# Designing a minibinder against a phosphonate ABC transporter binding protein

The target is the periplasmic substrate-binding protein of a phosphonate ABC transporter from Planctomycetia.

Target sequence: MHRRLAVYCYWLALAGSSVGAFGSLAAQEAPLQTLSLIVMDPLAAPLSCPCVEGYAQRKYEVLADRLQDAMGCPVQLSFGESLRMALKKSDGKADLIIGKDSVVRADAAANGRTVTPIGALSDKQGSTTQHGLIVVNHADPAQSVNDLHGYSIVFGPAEADEKHAAVFSLLSKVGVSVPENPTISSACSDGACQVIDSGPQSKSAAVISSYAAPLLEGCGTVKKGDLRVVAKTDPVPFIAAFTTDSVSPDQRALLQNVLFDLVNDSEAMEALESLAGFLPMAEEASVEAAKRKKKE

Starting binder: MLKFKLKKDSSPKEQIIFLFKMNNALYRAIQNMPEFKKDHKEDLKQFESIILELKDILTDEQKKVFDSQYELLKREIDAL

Co-folded model of the target and the binder:
């Protein structure tokens, strides 16, 4: 059972040896004097509450310390629920942004910034995705998404794909009508409470994010058993890391290597509530493969 | 040179992390040393036997994530 694992350590040593060999002088621009790290992760301790032991208390200060050591410069860490709010704290500077994939992309576009994805943060189970959950009152007769014809459904804002576009896709696949002017709530708690308060015969549903469900119960926003999940969306990307155009390609590669190496750091993994650290993303892989073909 | 060594009595959690580490290490080796195409293809074959031995310890959710990561690795090797 355990004997074959020792042989595989040889491959990892070989793969990890390349970093120092390429340290000879590329004609690089000046190194970053300070790295601006923006965190928009709803599971970060400053952006969440301590309602569930061992959950949603991510300590990005540990990541900031690792980045400082590897980059050889100070890291300024700013938290915000939106990029605009975080940029106020960072004096308009953003080099590395970590948050919900769809939200970071939407906020970056709204603030005139181009972002490049460099990795997806895995959770304690190793997942890099989330889902939208369609919930009803526990006693509501609906048993599946097909039973939601005629329901009043509360969605999330457009930048939260798991509560918006992914839900529309799910409803459309089964022929449930998607309203032209959907009812939107900015908070999962509001939709969830509306569904409970409306009663089991109201034909009411709401969408909550899968990561928020434990917090709604743990914080006492809803009682256990008040809601029932009748459907979930296809997987939606969850937390991802992005660099902005202020980061050169060589600096981006160094940042990416730091993030990918975090899996070897048990303190960082515990602090980020992560099994496997940051993992490659499909979008990033396809771009790198195309670049290598062209340059060969 | 990074060397990863698993204890012979590794826990299921350590074995799961090892799968993700090895997949990512191979992915990075291709990115950093694309000129060693033949070596990378041989390494993938050996990794595939490890996957067959260990993949049954993954939960359904973990398997979906791992399969997505393995797909990225295969795309990189096929592009060489």
């Amino acid at each position: 059972m355990h004997r074959r694992l020792a042989v595989y350590c040889y491959w990892l040593a070989l793969a990890g040896s390349s970093v120092g060999a390429f340290g000879s002088l590329a004609a690089q621009e000046a190194p970053l004097q300070t790295l601006s790290l923006i965190v928009m992760d709803p599971l970060a301790a400053p952006l969440s509450c301590p309602c569930v032991e061992g959950y949603a208390q991510r300590k990005y200060e540990v990541l900031a310390d690792r980045l400082q050591d590897a980059m050889g410069c100070p890291v300024q860490l700013s938290f915000g629920e939106s990029l605009r709010m975080a940029l106020k704290k960072s004096d308009g500077k953003a080099d590395l942004i970590i948050g919900k994939d769809s939200v970071v992309r939407a906020d970056a576009a709204a603030n005139g910034r181009t972002v490049t994805p460099i990795g997806a943060l895995s959770d304690k189970q190793g997942s890099t995705t989330q889902h939208g959950l369609i919930v009803v009152n526990h006693a509501d007769p609906a048993q599946s998404v097909n039973d939601l014809h005629g329901y009043s459904i509360v969605f999330g804002p457009a930048e939260a794909d798991e509560k918006h576009a992914a839900v529309f896709s799910l409803l459309s696949k089964v022929g449930v009508s998607v309203p032209e002017n959907p009812t939107i709530s900015s908070a999962c708690s509001d939709g969830a409470c509306q569904v409970i308060d409306s009663g089991p015969q109201s034909k009411s549903a709401a969408v909550i994010s899968s990561y928020a469900a434990p917090l709604l119960e743990g914080c006492g926003t809803v009682k256990k058993g008040d809601l029932r999940v009748v459907a979930k969306t296809d997987p939606v990307p969850f937390i991802a890391a992005f660099t902005t155009d202020s980061v050169s390609p060589d600096q981006r590669a160094l940042l990416q290597n730091v993030l990918f190496d975090l899996v070897n750091d048990s303190e960082a993994m515990e602090a980020l509530e992560s099994l496997a650290g940051f993992l490659p993303m499909a979008e990033e892989a396809s771009v790198e493969a195309a670049k290598r073909k062209k340059k060969e | 040179m990074l060397k990863f060594k698993l204890k012979k009595d590794s826990s299921p959690k350590e074995q799961i992390i090892f799968l993700f580490k090895m997949n990512n290490a191979l992915y990075r080796a291709i990115q950093n040393m694309p000129e060693f195409k033949k070596d990378h293809k041989e390494d993938l074959k050996q990794f595939e036997s490890i996957i067959l031995e260990l993949k049954d310890i993954l939960t359904d959710e973990q398997k979906k994530v791992f399969d997505s990561q393995y797909e990225l690795l295969k795309r990189e090797i096929d592009a060489l």

Nothing here is measured in an experiment: all structures and effects on binding are computed predictions.

## The binder's N-terminal loop and helical faces

Mutant 1. What happens when the starting binder takes L2F in its N-terminal loop and E53L in helix 2?

Result: The modelled interface is essentially unchanged, and the starting design remains the running best. Binder Leu2 only grazes target Leu12 and Leu14, and phenylalanine finds no lasting partner. Leucine at 53 cannot keep glutamate's salt bridge to target Arg4, and the shifted binder also loses Ile50's contact with target Tyr8. These contacts appear dispensable.

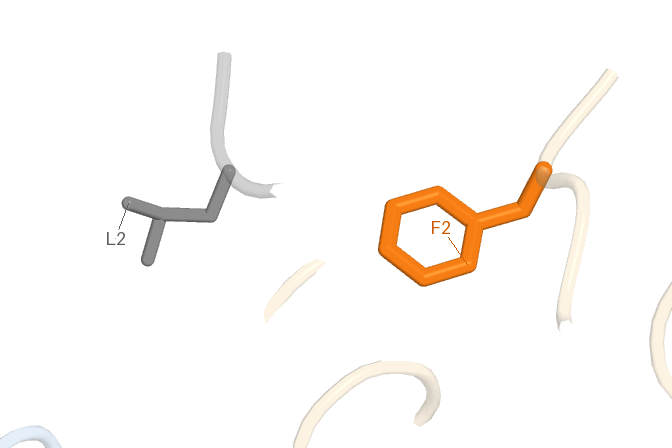
L2F with the old binder overlaid on the new pose and no target residue near enough to draw; close-ups show old side chains in gray, new ones in orange and target residues in blue. These views use one predicted model apiece and draw its polar contacts as dashes; a bond that most other predictions lack is treated as absent in the text.

Mutant 2. How does the binder respond to L6I in the loop, M22L in helix 1, and L72Y and E76D in helix 3?

Result: The modelled interface deteriorates sharply, leaving no reliable pose. Beforehand, binder Leu6 rests on target Leu5 and binder Leu72 on target Pro280, Met281 and Ala282, while the other two positions make little contact. Tyrosine may be too bulky for Leu72's place, though that swap is not tested alone.

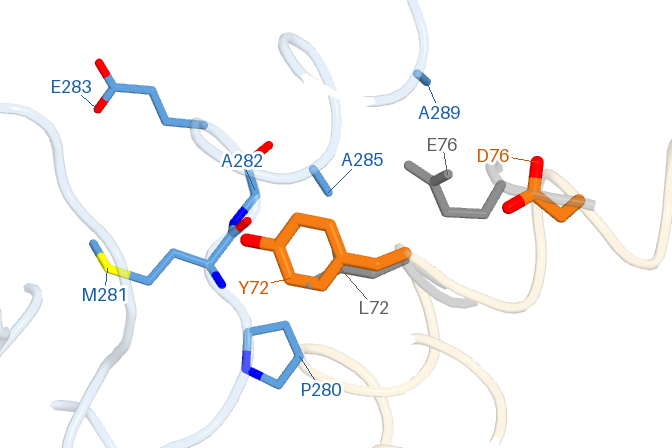
L72Y and E76D overlaid on the earlier pose, near target Pro280, Met281, Ala282 and Ala285.

Mutant 3. What follows from K13N, Q15M, A25L and Y27Q, all in helix 1?

Result: A large deterioration follows, and the modelled binder cannot be placed with confidence. In the running best, Lys13 lies against target Leu275, and Tyr27 against target Pro280 and Ala285; positions 15 and 25 only brush the target. Smaller polar amides plausibly cover these nonpolar residues less well than lysine's long chain and tyrosine's ring.

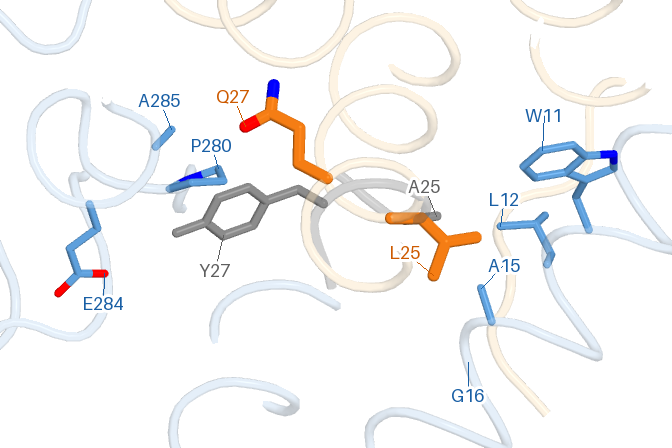
A25L and Y27Q with target Trp11, Leu12, Pro280 and Ala285.

Mutant 4. What do F20I, R28Y and Q31N in helix 1 do together with I50F in helix 2?

Result: The modelled interface deteriorates severely, and its geometry becomes uncertain. Before the swaps, binder Phe20 covers target Ala276 and Leu279, while binder Arg28 lies on target Phe260 and pairs with Asp261. Binder Gln31 meets target Glu288 and Arg292, and binder Ile50 meets target Tyr8. Losing the ring at 20 or gaining one at 28 could spoil the fit.

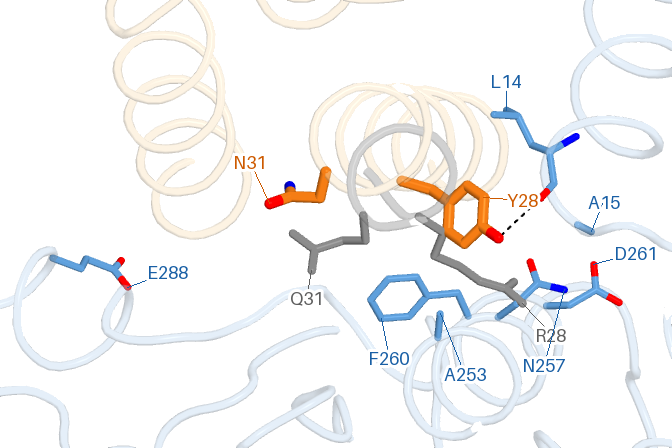
R28Y and Q31N with target Asn257, Phe260, Asp261 and Glu288.

Mutant 5. How do L2P and P34E in the loops combine with Q31E in helix 1 and A79P in helix 3?

Result: They make the modelled interface deteriorate greatly, and no dependable pose emerges. Binder Gln31 and Pro34 originally contact target Arg292, whereas positions 2 and 79 are peripheral. Glutamates might seem suited to a nearby arginine, but adding and removing prolines also changes backbone flexibility, which could outweigh any attraction.

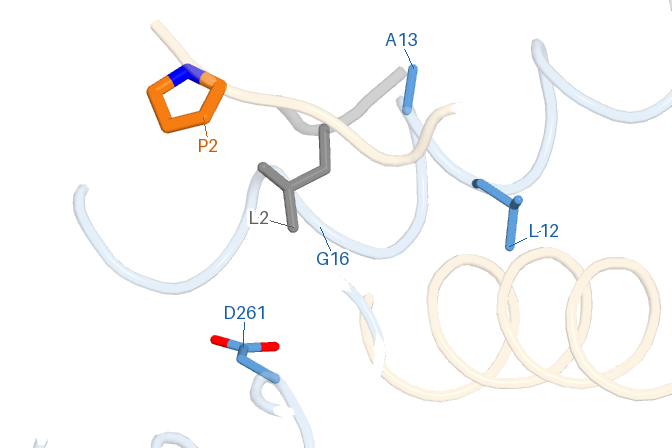
L2P overlaid on the earlier pose, near target Leu12, Ala13, Gly16 and Asp261.

Mutant 6. What is the effect of K8Q in the loop with F18W in helix 1?

Result: The modelled interface deteriorates. Neither side chain at 8 holds onto the target, and tryptophan loses Phe18's faint contact with target Tyr8. Farther away, binder Pro34 leaves target Arg292. The local contacts do little to explain the outcome.

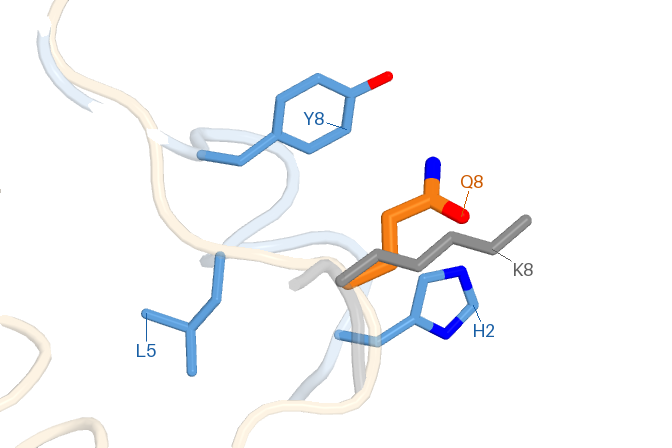
K8Q with target His2, Leu5 and Tyr8.

Mutant 7. What if the loop takes M1I and L6G while helix 1 takes I17D and F20W?

Result: Deterioration of the modelled interface is severe, with no trustworthy pose. Binder Ile17 originally sits on target Leu275, a poor partner for charged aspartate. Tryptophan may crowd Phe20's place on target Ala276 and Leu279, and glycine removes the side chain that meets target Leu5. Any of these could contribute; binder Met1 has little contact to lose.

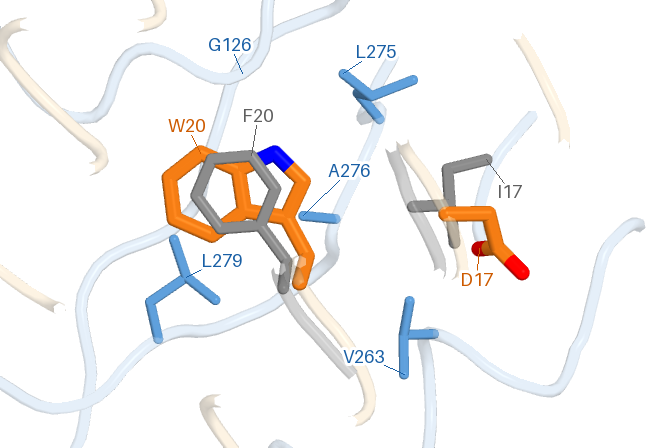
F20W and I17D overlaid on the earlier pose, near target Leu275, Ala276 and Leu279.

Mutant 8. What comes of F4Y in the loop, F18Y and Q31M in helix 1, and A79L in helix 3?

Result: The modelled interface improves, and all four swaps enter the running best. As the pose shifts, position 4 trades packing on target Leu12 for a hydrogen bond to target Asn264, an interaction that suits tyrosine. The other new side chains have no stable partners, and binder Ile50 and Val65 leave target Tyr8 and Gly126, respectively. The new bond may help, but its effect is not isolated.

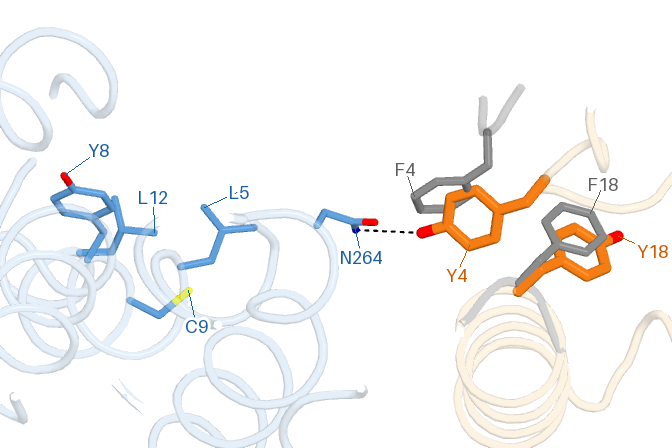
F4Y and F18Y with target Tyr8, Leu12 and Asn264.

## Helices 2 and 3 and the target loop around Ser127

Mutant 9. How does this running best fare with Y4I in the loop, K13T and F20M in helix 1, and V65R in helix 3?

Result: Its modelled interface deteriorates steeply, and the binder's placement is unresolved. Isoleucine lacks Tyr4's hydroxyl, threonine has less reach toward target Leu275, and methionine offers no flat ring to target Ala276 and Leu279. Arginine also puts a long, charged chain where compact Val65 meets target Ser127. These possible causes cannot be separated.

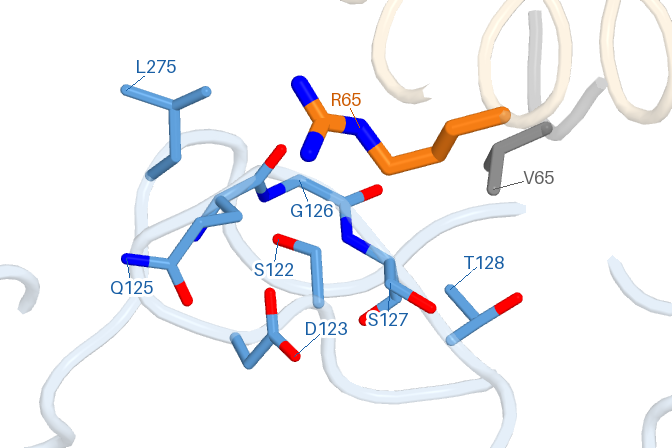
V65R overlaid on the earlier pose, near target Gln125, Gly126 and Ser127.

Mutant 10. What happens with L54A in helix 2 and L79A in helix 3?

Result: The modelled interface improves greatly, and both swaps are kept, restoring the original Ala79. Neither position steadily touches the target before or after, but the pose shifts. Binder Asn24 gains a hydrogen bond to the backbone of target Phe278, while binder Tyr27 and Arg28 settle against target Phe260 and Asn257, respectively. Removing bulk may indirectly let helix 1 seat better.

Binder Asn24 and Gln62 give up packing on target Pro280 and Gln125. Binder Tyr4's bond to target Asn264 also disappears, so it seems inessential.

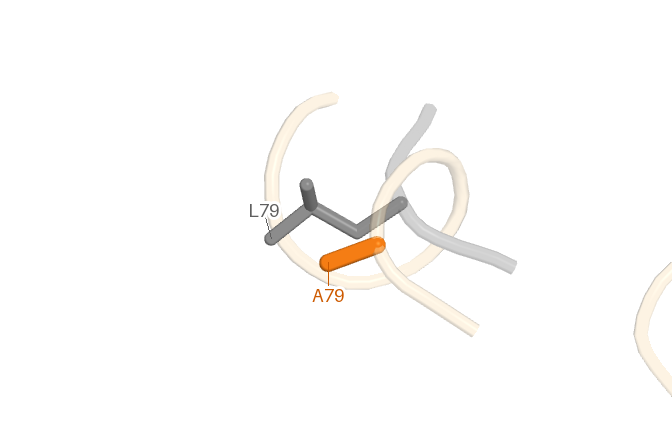
L79A with the old binder overlaid on the new pose and no target residue close enough to show.

Mutant 11. What do H40N, L52F and E53L in helix 2 do alongside E61D in helix 3?

Result: The modelled interface deteriorates heavily, without a credible pose. Of these binder residues, only Glu61 has a steady partner beforehand, target Ser127. Aspartate keeps the charge but may fall short; alternatively, the helix 2 swaps may disturb the binder's fold.

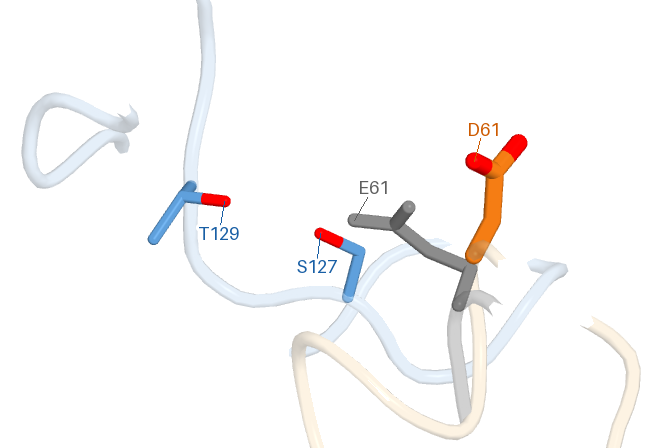
E61D overlaid on the earlier pose, beside target Ser127 and Thr129.

## Helix 1 and the target surface around Phe260

Mutant 12. What follows from K21M, Y27E and R28W in helix 1, with R75M in helix 3?

Result: There is a large deterioration in the modelled interface, and no pose is convincing. Methionine cannot reproduce Lys21's hydrogen bond to target Asn264, and glutamate puts a charge where Tyr27 covers target Phe260 and Pro280. Rigid tryptophan replaces an arginine that bonds to target Asn257 and Asp261. These seem likelier causes than the swap at 75, a position that only skims target Ala282.

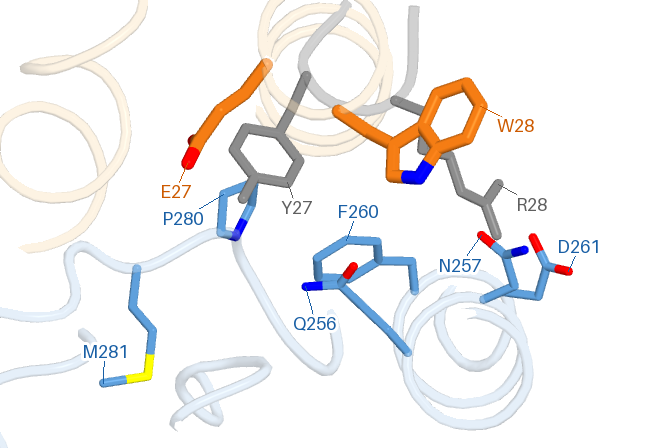
R28W and Y27E overlaid on the earlier pose, near target Asn257, Phe260, Asp261 and Pro280.

Mutant 13. How do N23T and R28M in helix 1 combine with A54L in helix 2 and K63R in helix 3?

Result: The modelled interface deteriorates sharply. Binder Met28 lies against target Gln256, Asn257 and Phe260 without arginine's polar bonds, and the other new residues make no lasting contact. In the shifted pose, binder Leu72 leaves target Met281, although some contacts are gained, including binder Tyr4's bond to target Asn264. The lost polar bonds, the restored Leu54 and the change at 23 are all candidates.

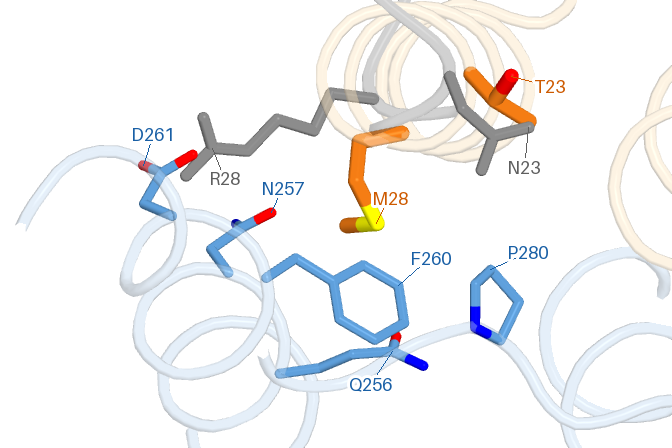
R28M and N23T with target Gln256, Asn257, Phe260, Asp261 and Pro280.

Mutant 14. What if helix 1 takes I17V, N23Q, Y27F and R28Y?

Result: Again the modelled interface deteriorates greatly. Binder Val17 still meets target Leu275, binder Phe27 still covers target Phe260 and Pro280, and position 23 stays marginal. Binder Tyr28 touches target Phe22 and Asn257 but loses target Phe260 and arginine's polar bonds, suggesting that a ring fits poorly here. The shifted pose adds contacts from binder Asn24 to target Phe260 and binder Phe36 to target Arg3, evidently without compensating.

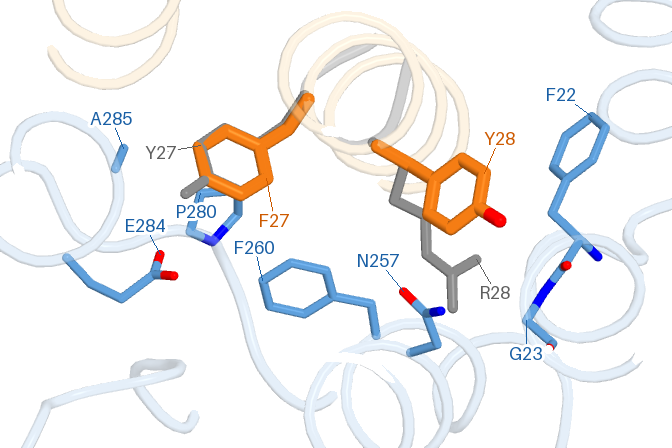
R28Y and Y27F with the old binder overlaid on the new pose, near target Phe22, Asn257, Phe260 and Pro280.

Mutant 15. What comes of I17V and R28M in helix 1, D39E in helix 2 and D67K in helix 3?

Result: The modelled interface improves, making this mutant the running best. Binder Val17 keeps target Leu275, flexible Met28 spreads over target Asn257, Phe260 and Asp261, and the longer Glu39 reaches target Arg3. Binder Lys67 has no steady partner. With the pose shifted, binder Phe20 gains target Leu275, and binder Asn24 rests on target Phe260 and bonds to its backbone, while binder Lys21 loses its hydrogen bond to target Asn264.

No single swap can take the credit, but the salt bridge at 28 appears unnecessary. R28M and I17V alone are therefore unlikely explanations for mutants 13 and 14.

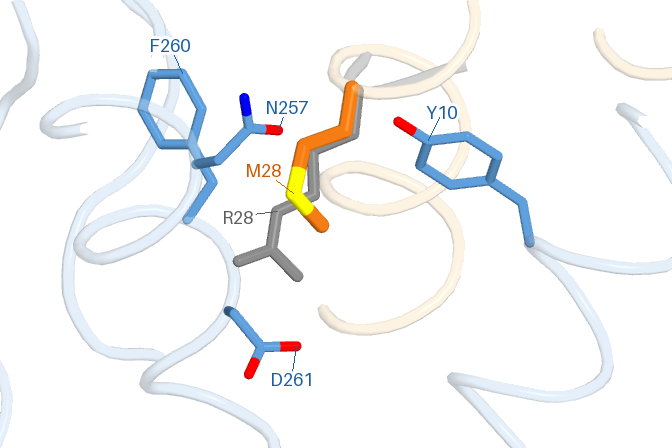
R28M with the old binder overlaid on the new pose, near target Tyr10, Asn257, Phe260 and Asp261.

Mutant 16. What is the effect of M1L in the loop, K21L and N23D in helix 1, and E39Q in helix 2?

Result: The modelled interface deteriorates drastically, and the binder adopts a different pose. Position 21 moves from target Val263 and Asn264 to target Pro280 and Ala282, and position 39 from target Arg3 to Lys293. Binder Leu1 grazes target Glu288, while binder Asp23 has no stable contact. Three swaps alter charge, which might disfavor the earlier arrangement.

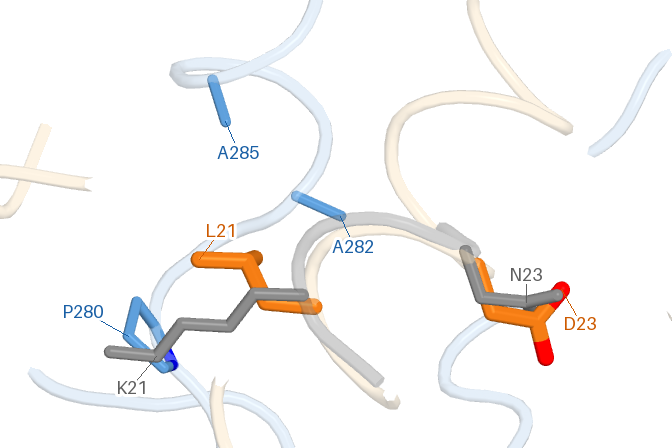
K21L and N23D with the old binder overlaid on the new pose, near target Pro280, Ala282 and Ala285.

## The whole interface

The best design overall is mutant 15, whose modelled interface is confidently placed and greatly improved over the start. It carries F4Y, I17V, F18Y, R28M, Q31M, D39E, L54A and D67K.

Final binder: MLKYKLKKDSSPKEQIVYLFKMNNALYMAIMNMPEFKKEHKEDLKQFESIILEAKDILTDEQKKVFKSQYELLKREIDAL

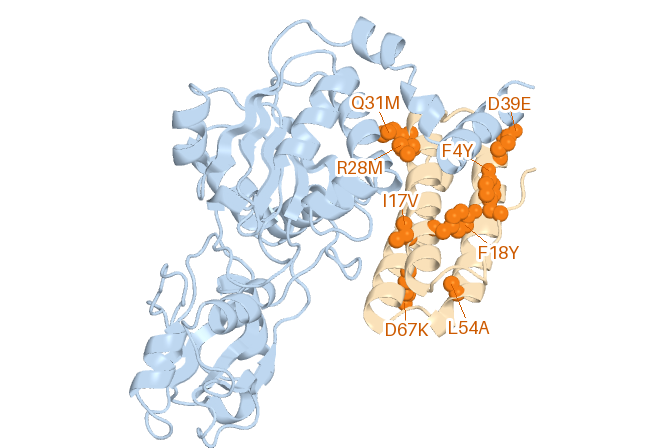
The final complex, with the target pale blue, the binder pale orange and side chains that differ from the start as orange spheres.

The predictions favor a binder whose helix 1 covers the target's nonpolar residues Phe260, Leu275, Leu279 and Pro280. On the binder, that means a long Lys13, valine or isoleucine at 17, and the rings of Phe20 and Tyr27. Binder Lys21 lies along target Val263 and Asn264, and binder Asn24 supplies a small amide for the target backbone at Phe260 and Phe278. Position 28 suits a flexible methionine or arginine.

In helix 3, the predictions favor polar Glu61, Gln62 and Gln69 for hydrogen bonds to target Ser127 and the target backbone at Gln125 and Pro280, with Leu72 against target residues 280 to 282. In helix 2, Glu39 reaches target Arg3, and a small residue at 54 may help indirectly.

The predictions disfavor mutants with rings at binder positions 28 or 72, acidic residues at 17 or 27, or the replacements tried for Lys13, Phe20, Lys21, Asn23 and Tyr27. Because every swap comes with others, each of these preferences remains an inference.